# A nanobody against an Asp23/Gls24 family envelope stress response protein

The nanobody covered a mixed surface on its target, an Asp23/Gls24 family envelope stress response protein from Pseudonocardiaceae: a loop rich in serine and threonine, a run of tryptophans leading into a short helix, and neighbouring strands.

Target sequence: MTARQDLTREILAALSKVDGLRPSTPSTVSAASWVPWDWDSLAVEIGEDLVRVQVVATKLPLPALLGKANAVIRPVLARTELATARLEIVVTDVDRTAFKRDSRHRSDA

Starting nanobody: EVQLVESGGGLVQPGGSLRLSCAASGFTFSSSYMSWVRQAPGKGLEWIGVILGLGNIPYNPSLKSLVTISRDNSKNTLYLQMNSLRAEDTATYYCARFSYDGGPNGKAGLDIWGQGTTVTVSS

Computed backbone of the complex, before any changes:
Amino acid sequence: MTARQDLTREILAALSKVDGLRPSTPSTVSAASWVPWDWDSLAVEIGEDLVRVQVVATKLPLPALLGKANAVIRPVLARTELATARLEIVVTDVDRTAFKRDSRHRSDA
Amino acid sequence: EVQLVESGGGLVQPGGSLRLSCAASGFTFSSSYMSWVRQAPGKGLEWIGVILGLGNIPYNPSLKSLVTISRDNSKNTLYLQMNSLRAEDTATYYCARFSYDGGPNGKAGLDIWGQGTTVTVSS
């Protein structure tokens, strides 16, 4: 029980190293003002053979970002009883900032 | 059609234990996030915790040592085990479905509530 809460925090810390991904956090929470705990923890589900992390992409391309997310999260799981668990990284949204292009970079040959 | 029905409340002595049940119907229980919330007389809502689809349970840190949330998907039932109860644990306890949508314009909140079950801790 306690180990899974510590694992959640470690996964979130690892995810924070991936520029372009953030934990999937609702934009509107009817009960958020009275909840004294970290909403980002809801993005991490931990089962016996499956770890699922829900993310919002703020950059593209997704395959590269998800590869980075896998690369930073797998070592965290490797130190635990979930070393052989499947890791699912689920993109629940692509933030509109991911579609912004710096027009100064469009002029390459 | 969508219903949550709590049971198991009542009078209990300080130091006692109690298990609350919440029977769910009308939706896919096993894939739903489910939550317990309480409200002491004259006070606001206090979130106890939420059991996620894969079974991990973010708890309110101030209550973590006092409560255990569990579910039995074969019975569509959510449970709240409470131990070492104190007078300040006197409250109406609600079962609620937690709606969590991280998509565009995503929202989170408790969208389906039971009627509540009252727990009174009194010497």

All structures and binding outcomes here were computed, and none was tested by experiment. Numbering is sequential along each chain. Each round mutated the parent, the best nanobody up to that point, and was ranked against it.

## CDR3 and CDR2 along the target's loop and strands

In round 1, taking on p.Asn56Glu + p.Asp101Ile + p.Ala108Leu + p.Leu110Ile meant a predicted loss of binding. In the parent, Asn56 hydrogen-bonded to the backbone of target Val44 and Ile46, Ala108 fitted against target Pro26 and Val29, and Leu110 met target Trp34. The variant could not be placed reliably, leaving the cause open.

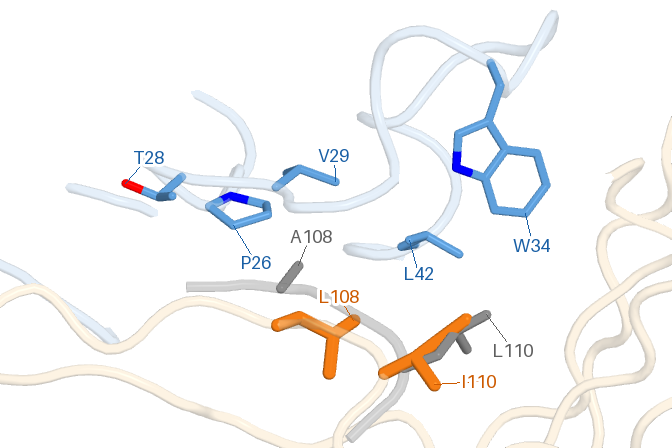
The p.Ala108Leu + p.Leu110Ile changes are overlaid on the parent pose, old side chains gray and new orange, with target Pro26, Thr28, Val29 and Trp34 in blue. In every panel, a dashed line is a polar contact in that particular model; a bond that most other predictions lack is treated as absent in the text.

For round 2's p.Gly55Trp + p.Asp101Met variant, computed affinity fell. Binder Gly55 and Asp101 had only grazed target Ile46 and Pro26, respectively. With no dependable new pose, those faint contacts did not explain the loss.

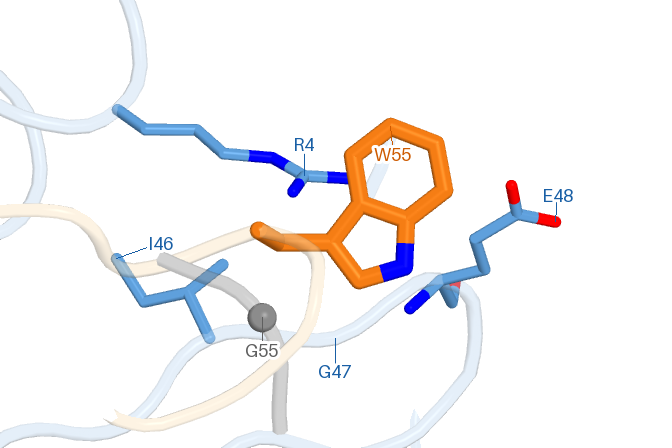
The p.Gly55Trp change is overlaid on the parent pose near target Ile46, Gly47 and Glu48.

The p.Tyr100Met + p.Gly102Arg form in round 3 was predicted to perform worse than the parent. Binder Tyr100 had hydrogen-bonded to the target's Ser24 backbone and rested on its Pro26 and Leu42. Methionine lacks both ring and hydroxyl, a possible cost, although the new pose was uncertain.

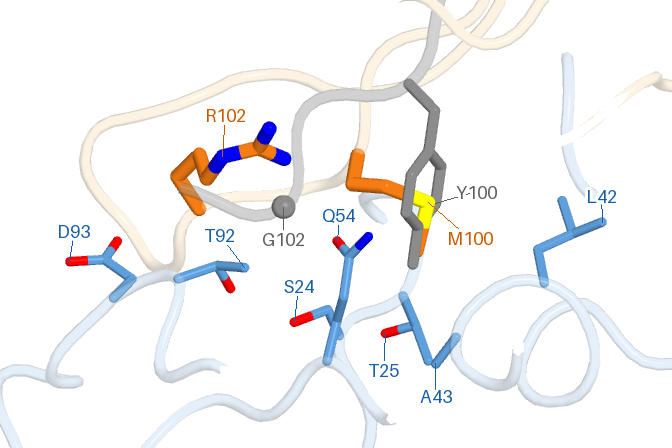
The p.Tyr100Met + p.Gly102Arg changes appear with target Ser24, Leu42 and Gln54.

Owing to p.Gly102Phe + p.Gly109Asp in round 4, the modelled complex strengthened greatly, and this variant became the parent. Binder Gly102 had offered a backbone hydrogen bond to target Ser24, whereas Phe102 lay against target Ser24, Gln54 and Thr92. Binder Asp109 only brushed target Ser30, and binder Trp47 lost contact with target Trp39. Surface buried by the new ring probably drove the gain, though neither mutation was tested alone.

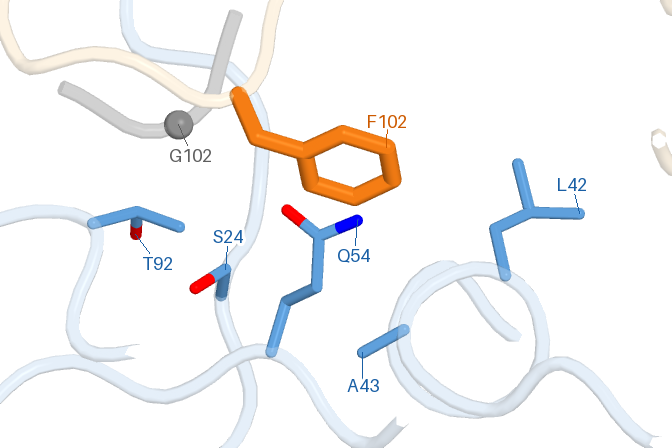
The p.Gly102Phe change is shown with target Ser24, Gln54 and Thr92.

## Around target Glu45 and the CDR3 tip

With p.Gly53Ser + p.Leu54Phe in place in round 5, the nanobody was expected to bind far worse. Both original residues had hydrogen-bonded through their backbones to target Glu45, and the leucine nestled against target Ile46 and Leu50. No trustworthy pose emerged, but larger side chains may have disturbed this close approach.

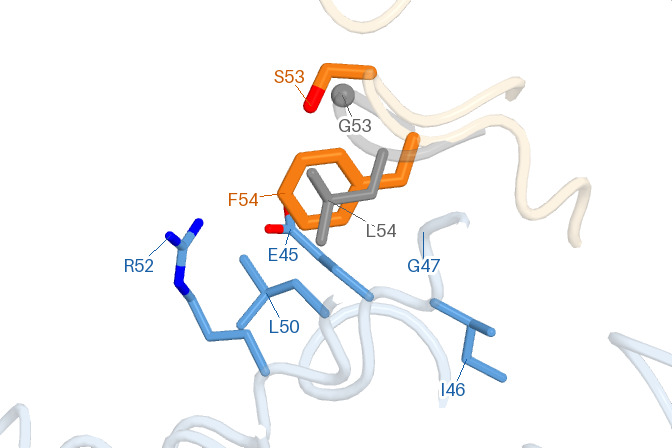
The p.Gly53Ser + p.Leu54Phe changes appear beside target Glu45, Ile46 and Leu50.

Adopting p.Leu54Asp + p.Gly103Asp in round 6 brought a large predicted loss of binding. Binder Gly103 had merely skimmed target Ser27 and Thr92. The new geometry was unresolved, but aspartate at binder position 54 would replace a hydrophobic contact with a negative charge beside target Glu45, a likely mismatch.

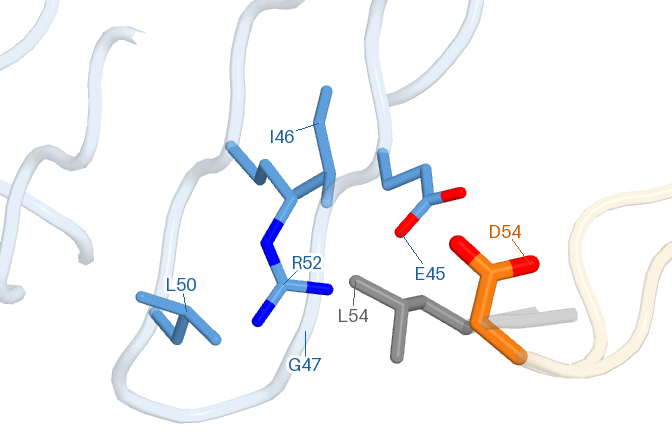
The p.Leu54Asp change is shown near target Glu45, Leu50 and Arg52.

For p.Phe102Pro + p.Pro104Gly + p.Ala108Asp + p.Asp109Ala in round 7, estimated affinity dropped. Binder Pro102 retained only target Thr92, Gly104 gave up the packing against target Asp93, and Asp108 had no stable partner. Binder Gly106 also lost its backbone pairing with target Ser27 and Thr28. A few new contacts elsewhere apparently could not offset the looser CDR3.

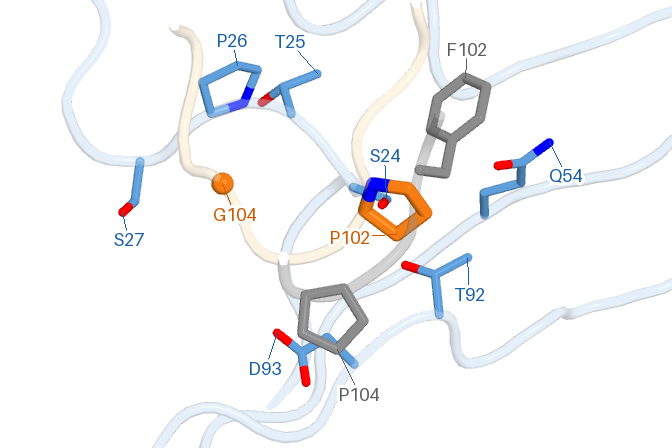
The p.Phe102Pro + p.Pro104Gly changes appear with target Ser27, Thr92 and Asp93.

Round 8's p.Leu54Phe + p.Pro104Ser form performed far worse than the parent in the predictions. It replaced the proline touching target Asp93 and gave no credible pose. This second setback involving binder Phe54 suggested that a ring fitted the patch at target Ile46 and Leu50 less well than leucine.

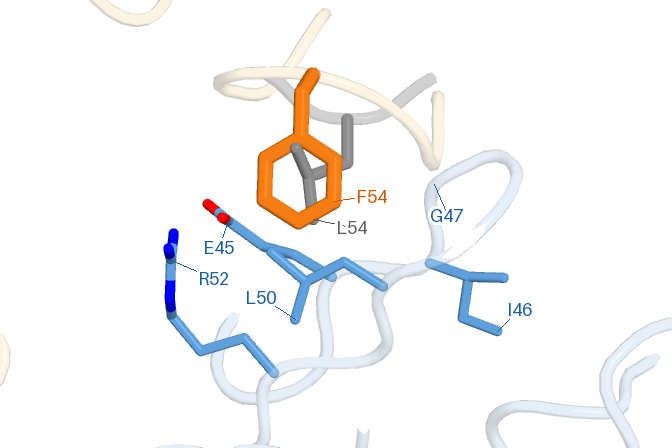
The p.Leu54Phe change is drawn beside target Ile46, Gly47 and Leu50.

Owing to p.Asn56His + p.Phe98Trp + p.Lys107Asp + p.Ala108Asn in round 9, the modelled complex weakened sharply. In the parent, Phe98 sat against target Trp39 and Leu42, Lys107 against target Thr28, and Ala108 against target Pro26 and Trp39. Crowding was conceivable, as was loss of binder Asn56's hydrogen bonds, but the pose was too uncertain to tell.

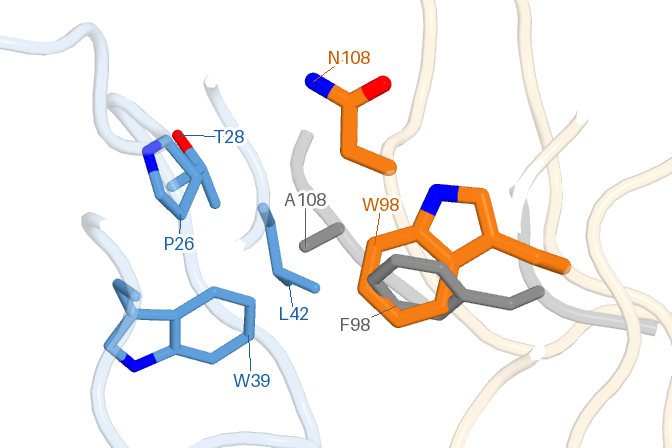
The p.Phe98Trp + p.Ala108Asn changes are overlaid on the parent pose near target Pro26, Trp39 and Leu42.

## The target's helices and the Asp93 loop

With p.Gly53Arg + p.Pro58Phe + p.Pro104Leu + p.Asp109Ala in round 10, the nanobody was expected to bind better, and all four were carried forward. Binder Arg53 formed a salt bridge with target Glu45, despite the like charge of target Arg52 nearby. Where binder Pro58 had touched target Trp37 and Leu42, phenylalanine spanned target Gln5, Thr8, Ser41 and Leu42.

Binder Leu104 packed against target Val56, Asp93 and Asp95 and made backbone hydrogen bonds to target Ser27 and Asp93, perhaps helped by the amide hydrogen that proline lacks. Binder Ala109 hardly reached target Ala31. Two earlier hydrogen bonds to target Glu45 disappeared, and no single mutation could be credited with the net gain.

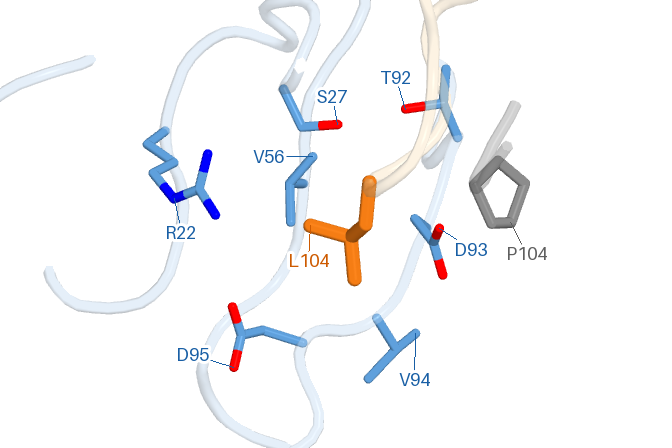
The p.Pro104Leu change appears with target Ser27, Val56, Asp93 and Asp95.

Taking on p.Arg53Gln + p.Phe102Tyr + p.Gly106Lys + p.Lys107Asn in round 11 produced a large computed loss of binding. The pose shifted, and binder Gln53 traded the salt bridge for hydrogen bonds to target Glu45 and Arg52. Binder Tyr102 packed only against target Thr92 and Asp93, while Lys106 lost glycine's backbone bonds to target Ser27 and Thr28. That pairing may have depended on glycine's flexibility.

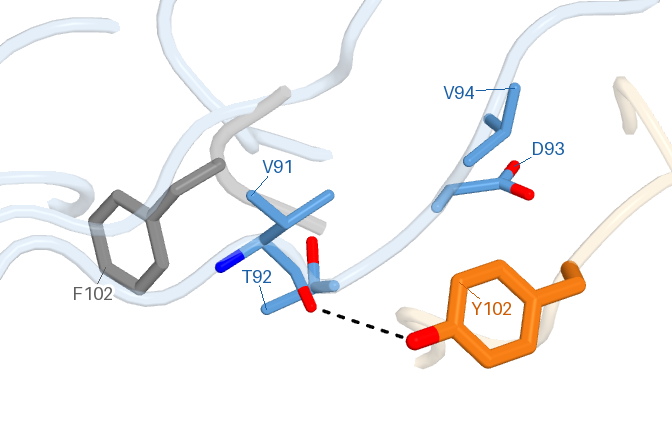
The p.Phe102Tyr change is shown near target Thr92 and Asp93, with the parent overlaid on the new pose.

For round 12's p.Leu52Ile + p.Leu54Pro + p.Ile57Phe + p.Tyr59Glu variant, predicted affinity fell steeply. Binder Leu52 had contacted target Leu42 and Glu45, whereas Ile57 and Tyr59 scarcely met target Gln5. No reliable placement was found, though proline at binder position 54 could have distorted CDR2 while sacrificing leucine's packing.

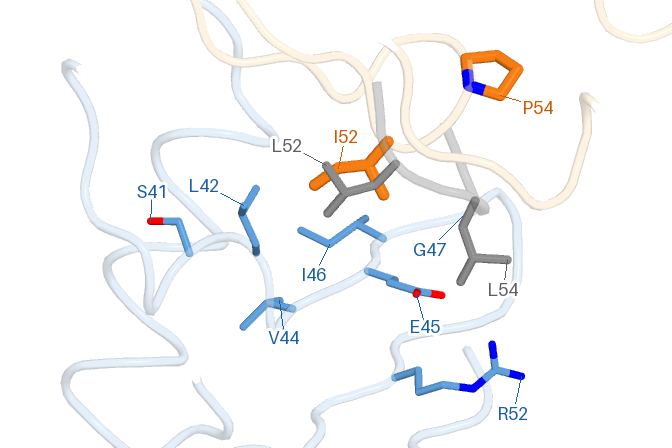
The p.Leu52Ile + p.Leu54Pro changes appear beside target Leu42, Glu45 and Ile46.

The p.Phe58Ser + p.Phe98Tyr form in round 13 was modelled as performing far worse than the parent. Binder Ser58 kept only glancing contacts, and Tyr98 held target Trp39 and Leu42 but lost target Trp37. Removing the ring from binder position 58 seemed the larger cost, although the hydroxyl added in hydrophobic surroundings may have contributed.

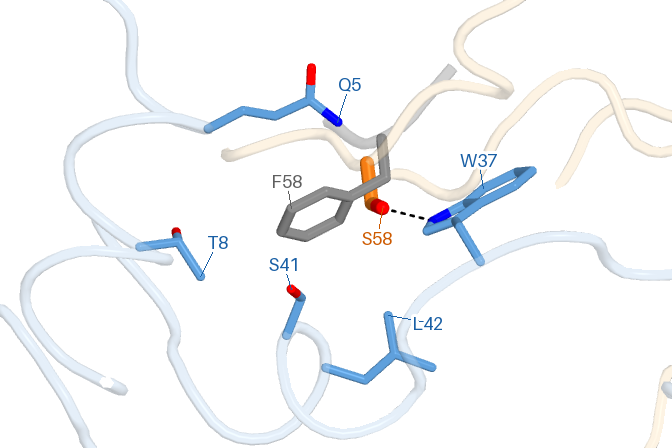
The p.Phe58Ser change is drawn with target Gln5, Thr8, Ser41 and Leu42.

## CDR2 and the loop around target Ala31

Owing to p.Val50Phe + p.Leu52Ile in round 14, the predicted complex weakened greatly. Binder Val50 had leaned on target Trp37, and Leu52 on target Leu42 and Glu45. Extra bulk or altered branching may have spoiled that fit, but there was no firm pose to check.

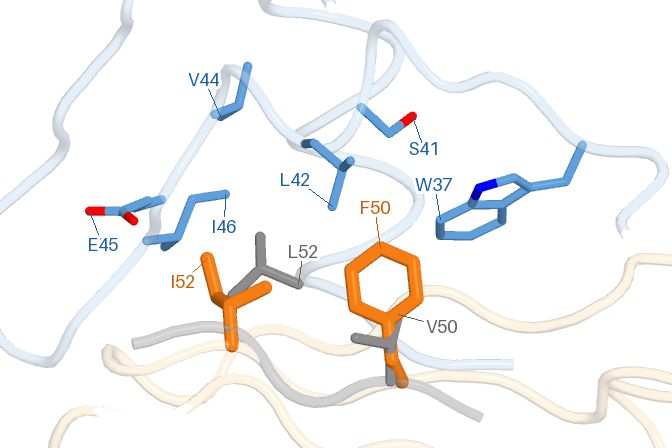
The p.Val50Phe + p.Leu52Ile changes appear near target Trp37, Leu42 and Glu45.

With p.Asn56Lys + p.Ala108Asn in round 15, the nanobody was expected to bind far worse. Its placement was doubtful. Lysine probably could not reproduce the short amide's bonds to the backbone of target Val44 and Ile46, and binder Asn108 may have been too large beside target Pro26 and Trp39.

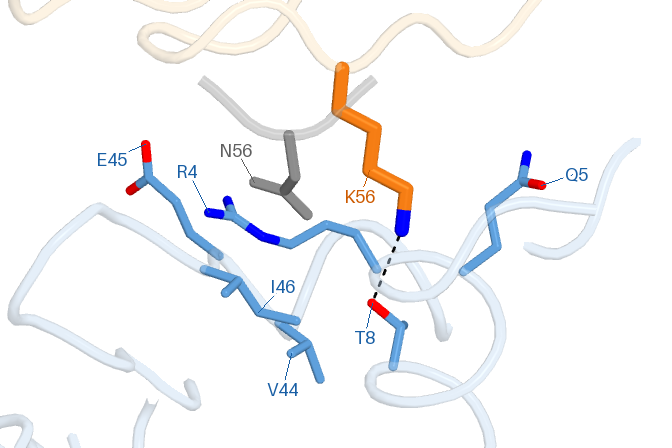
The p.Asn56Lys change is shown with target Val44, Glu45 and Ile46.

Adopting p.Ile57Thr + p.Ala109Asp in round 16 improved predicted binding, making this variant the parent. Binder Thr57 stayed peripheral, grazing target Met1 and Gln5. Unlike alanine, binder Asp109 packed against target Ala31 and hydrogen-bonded to its backbone. That looked the likelier source of the gain, though it was not isolated.

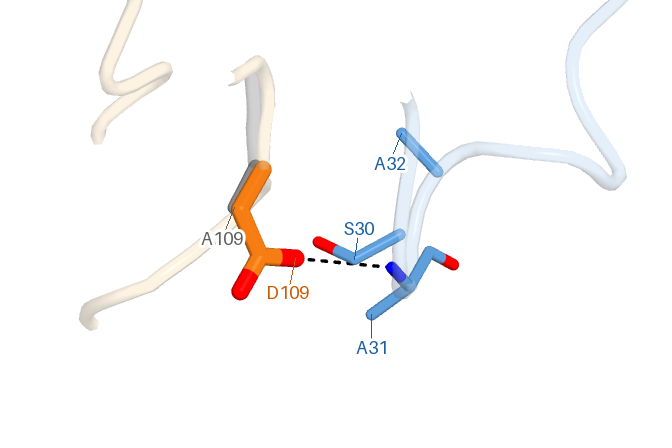
The p.Ala109Asp change appears beside target Ser30, Ala31 and Ala32.

For p.Tyr33Leu + p.Leu52Asn + p.Leu104Gly + p.Asp109Ala in round 17, computed affinity fell far below the parent's. Binder Leu33 lacked tyrosine's hydrogen bond to the target's Leu42 backbone, and binder Asn52 no longer packed against that leucine. Binder Gly104 barely reached target Asp93, and Ala109 let go of target Ala31. The damage was probably shared among these smaller side chains.

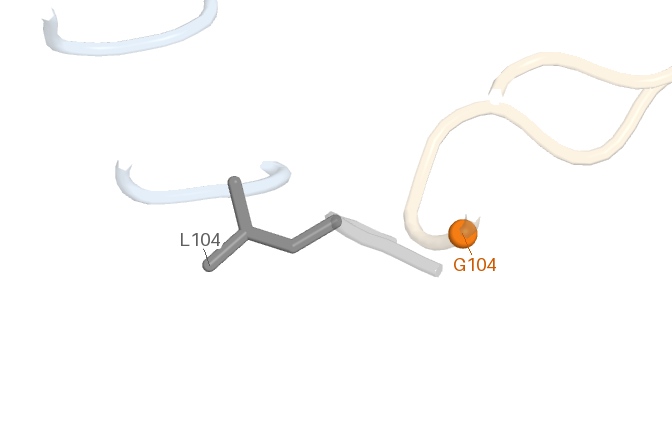
The p.Leu104Gly change is shown with the parent overlaid on the new pose.

## What this surface wants from a binder

The round 16 variant ranked best overall, with predicted binding far better than the start. It carried p.Gly53Arg + p.Ile57Thr + p.Pro58Phe + p.Gly102Phe + p.Pro104Leu + p.Gly109Asp.

Final nanobody: EVQLVESGGGLVQPGGSLRLSCAASGFTFSSSYMSWVRQAPGKGLEWIGVILRLGNTFYNPSLKSLVTISRDNSKNTLYLQMNSLRAEDTATYYCARFSYDFGLNGKADLDIWGQGTTVTVSS

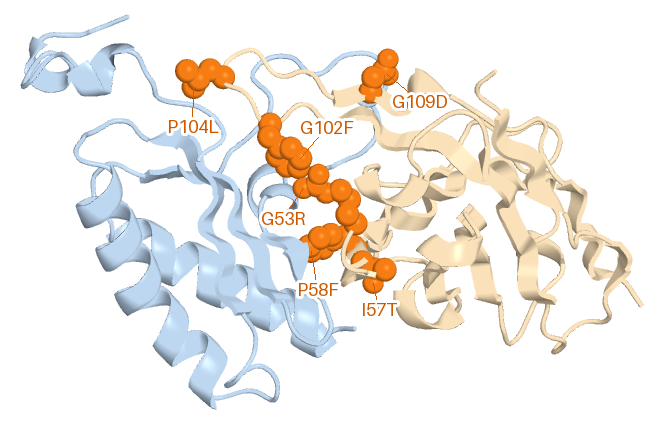
The final complex shows the target in pale blue and the binder in pale orange, with side chains that differ from the start as orange spheres.

Because mutations always came in groups, preferences at single positions remained inferences. The predictions favored broad hydrophobic contacts from the binder: Phe58 against the target's helices, Phe102 by target Gln54 and Thr92, and Leu104 by target Val56. Binder Trp47, Val50, Phe98 and Leu110 covered the target's tryptophans, while binder Leu52 and Leu54 flanked target Glu45.

The favored polar contacts mostly addressed the target's backbone, through binder Tyr33, Asn56, Tyr100 and Asp109 and the main chain of Gly106 and Ala108. Binder Arg53 added a countercharge for target Glu45.

The predictions disfavored variants that replaced binder Leu52, Leu54 or Asn56, enlarged Gly106 or Ala108, or cut back the side chains at positions 58, 102 and 104.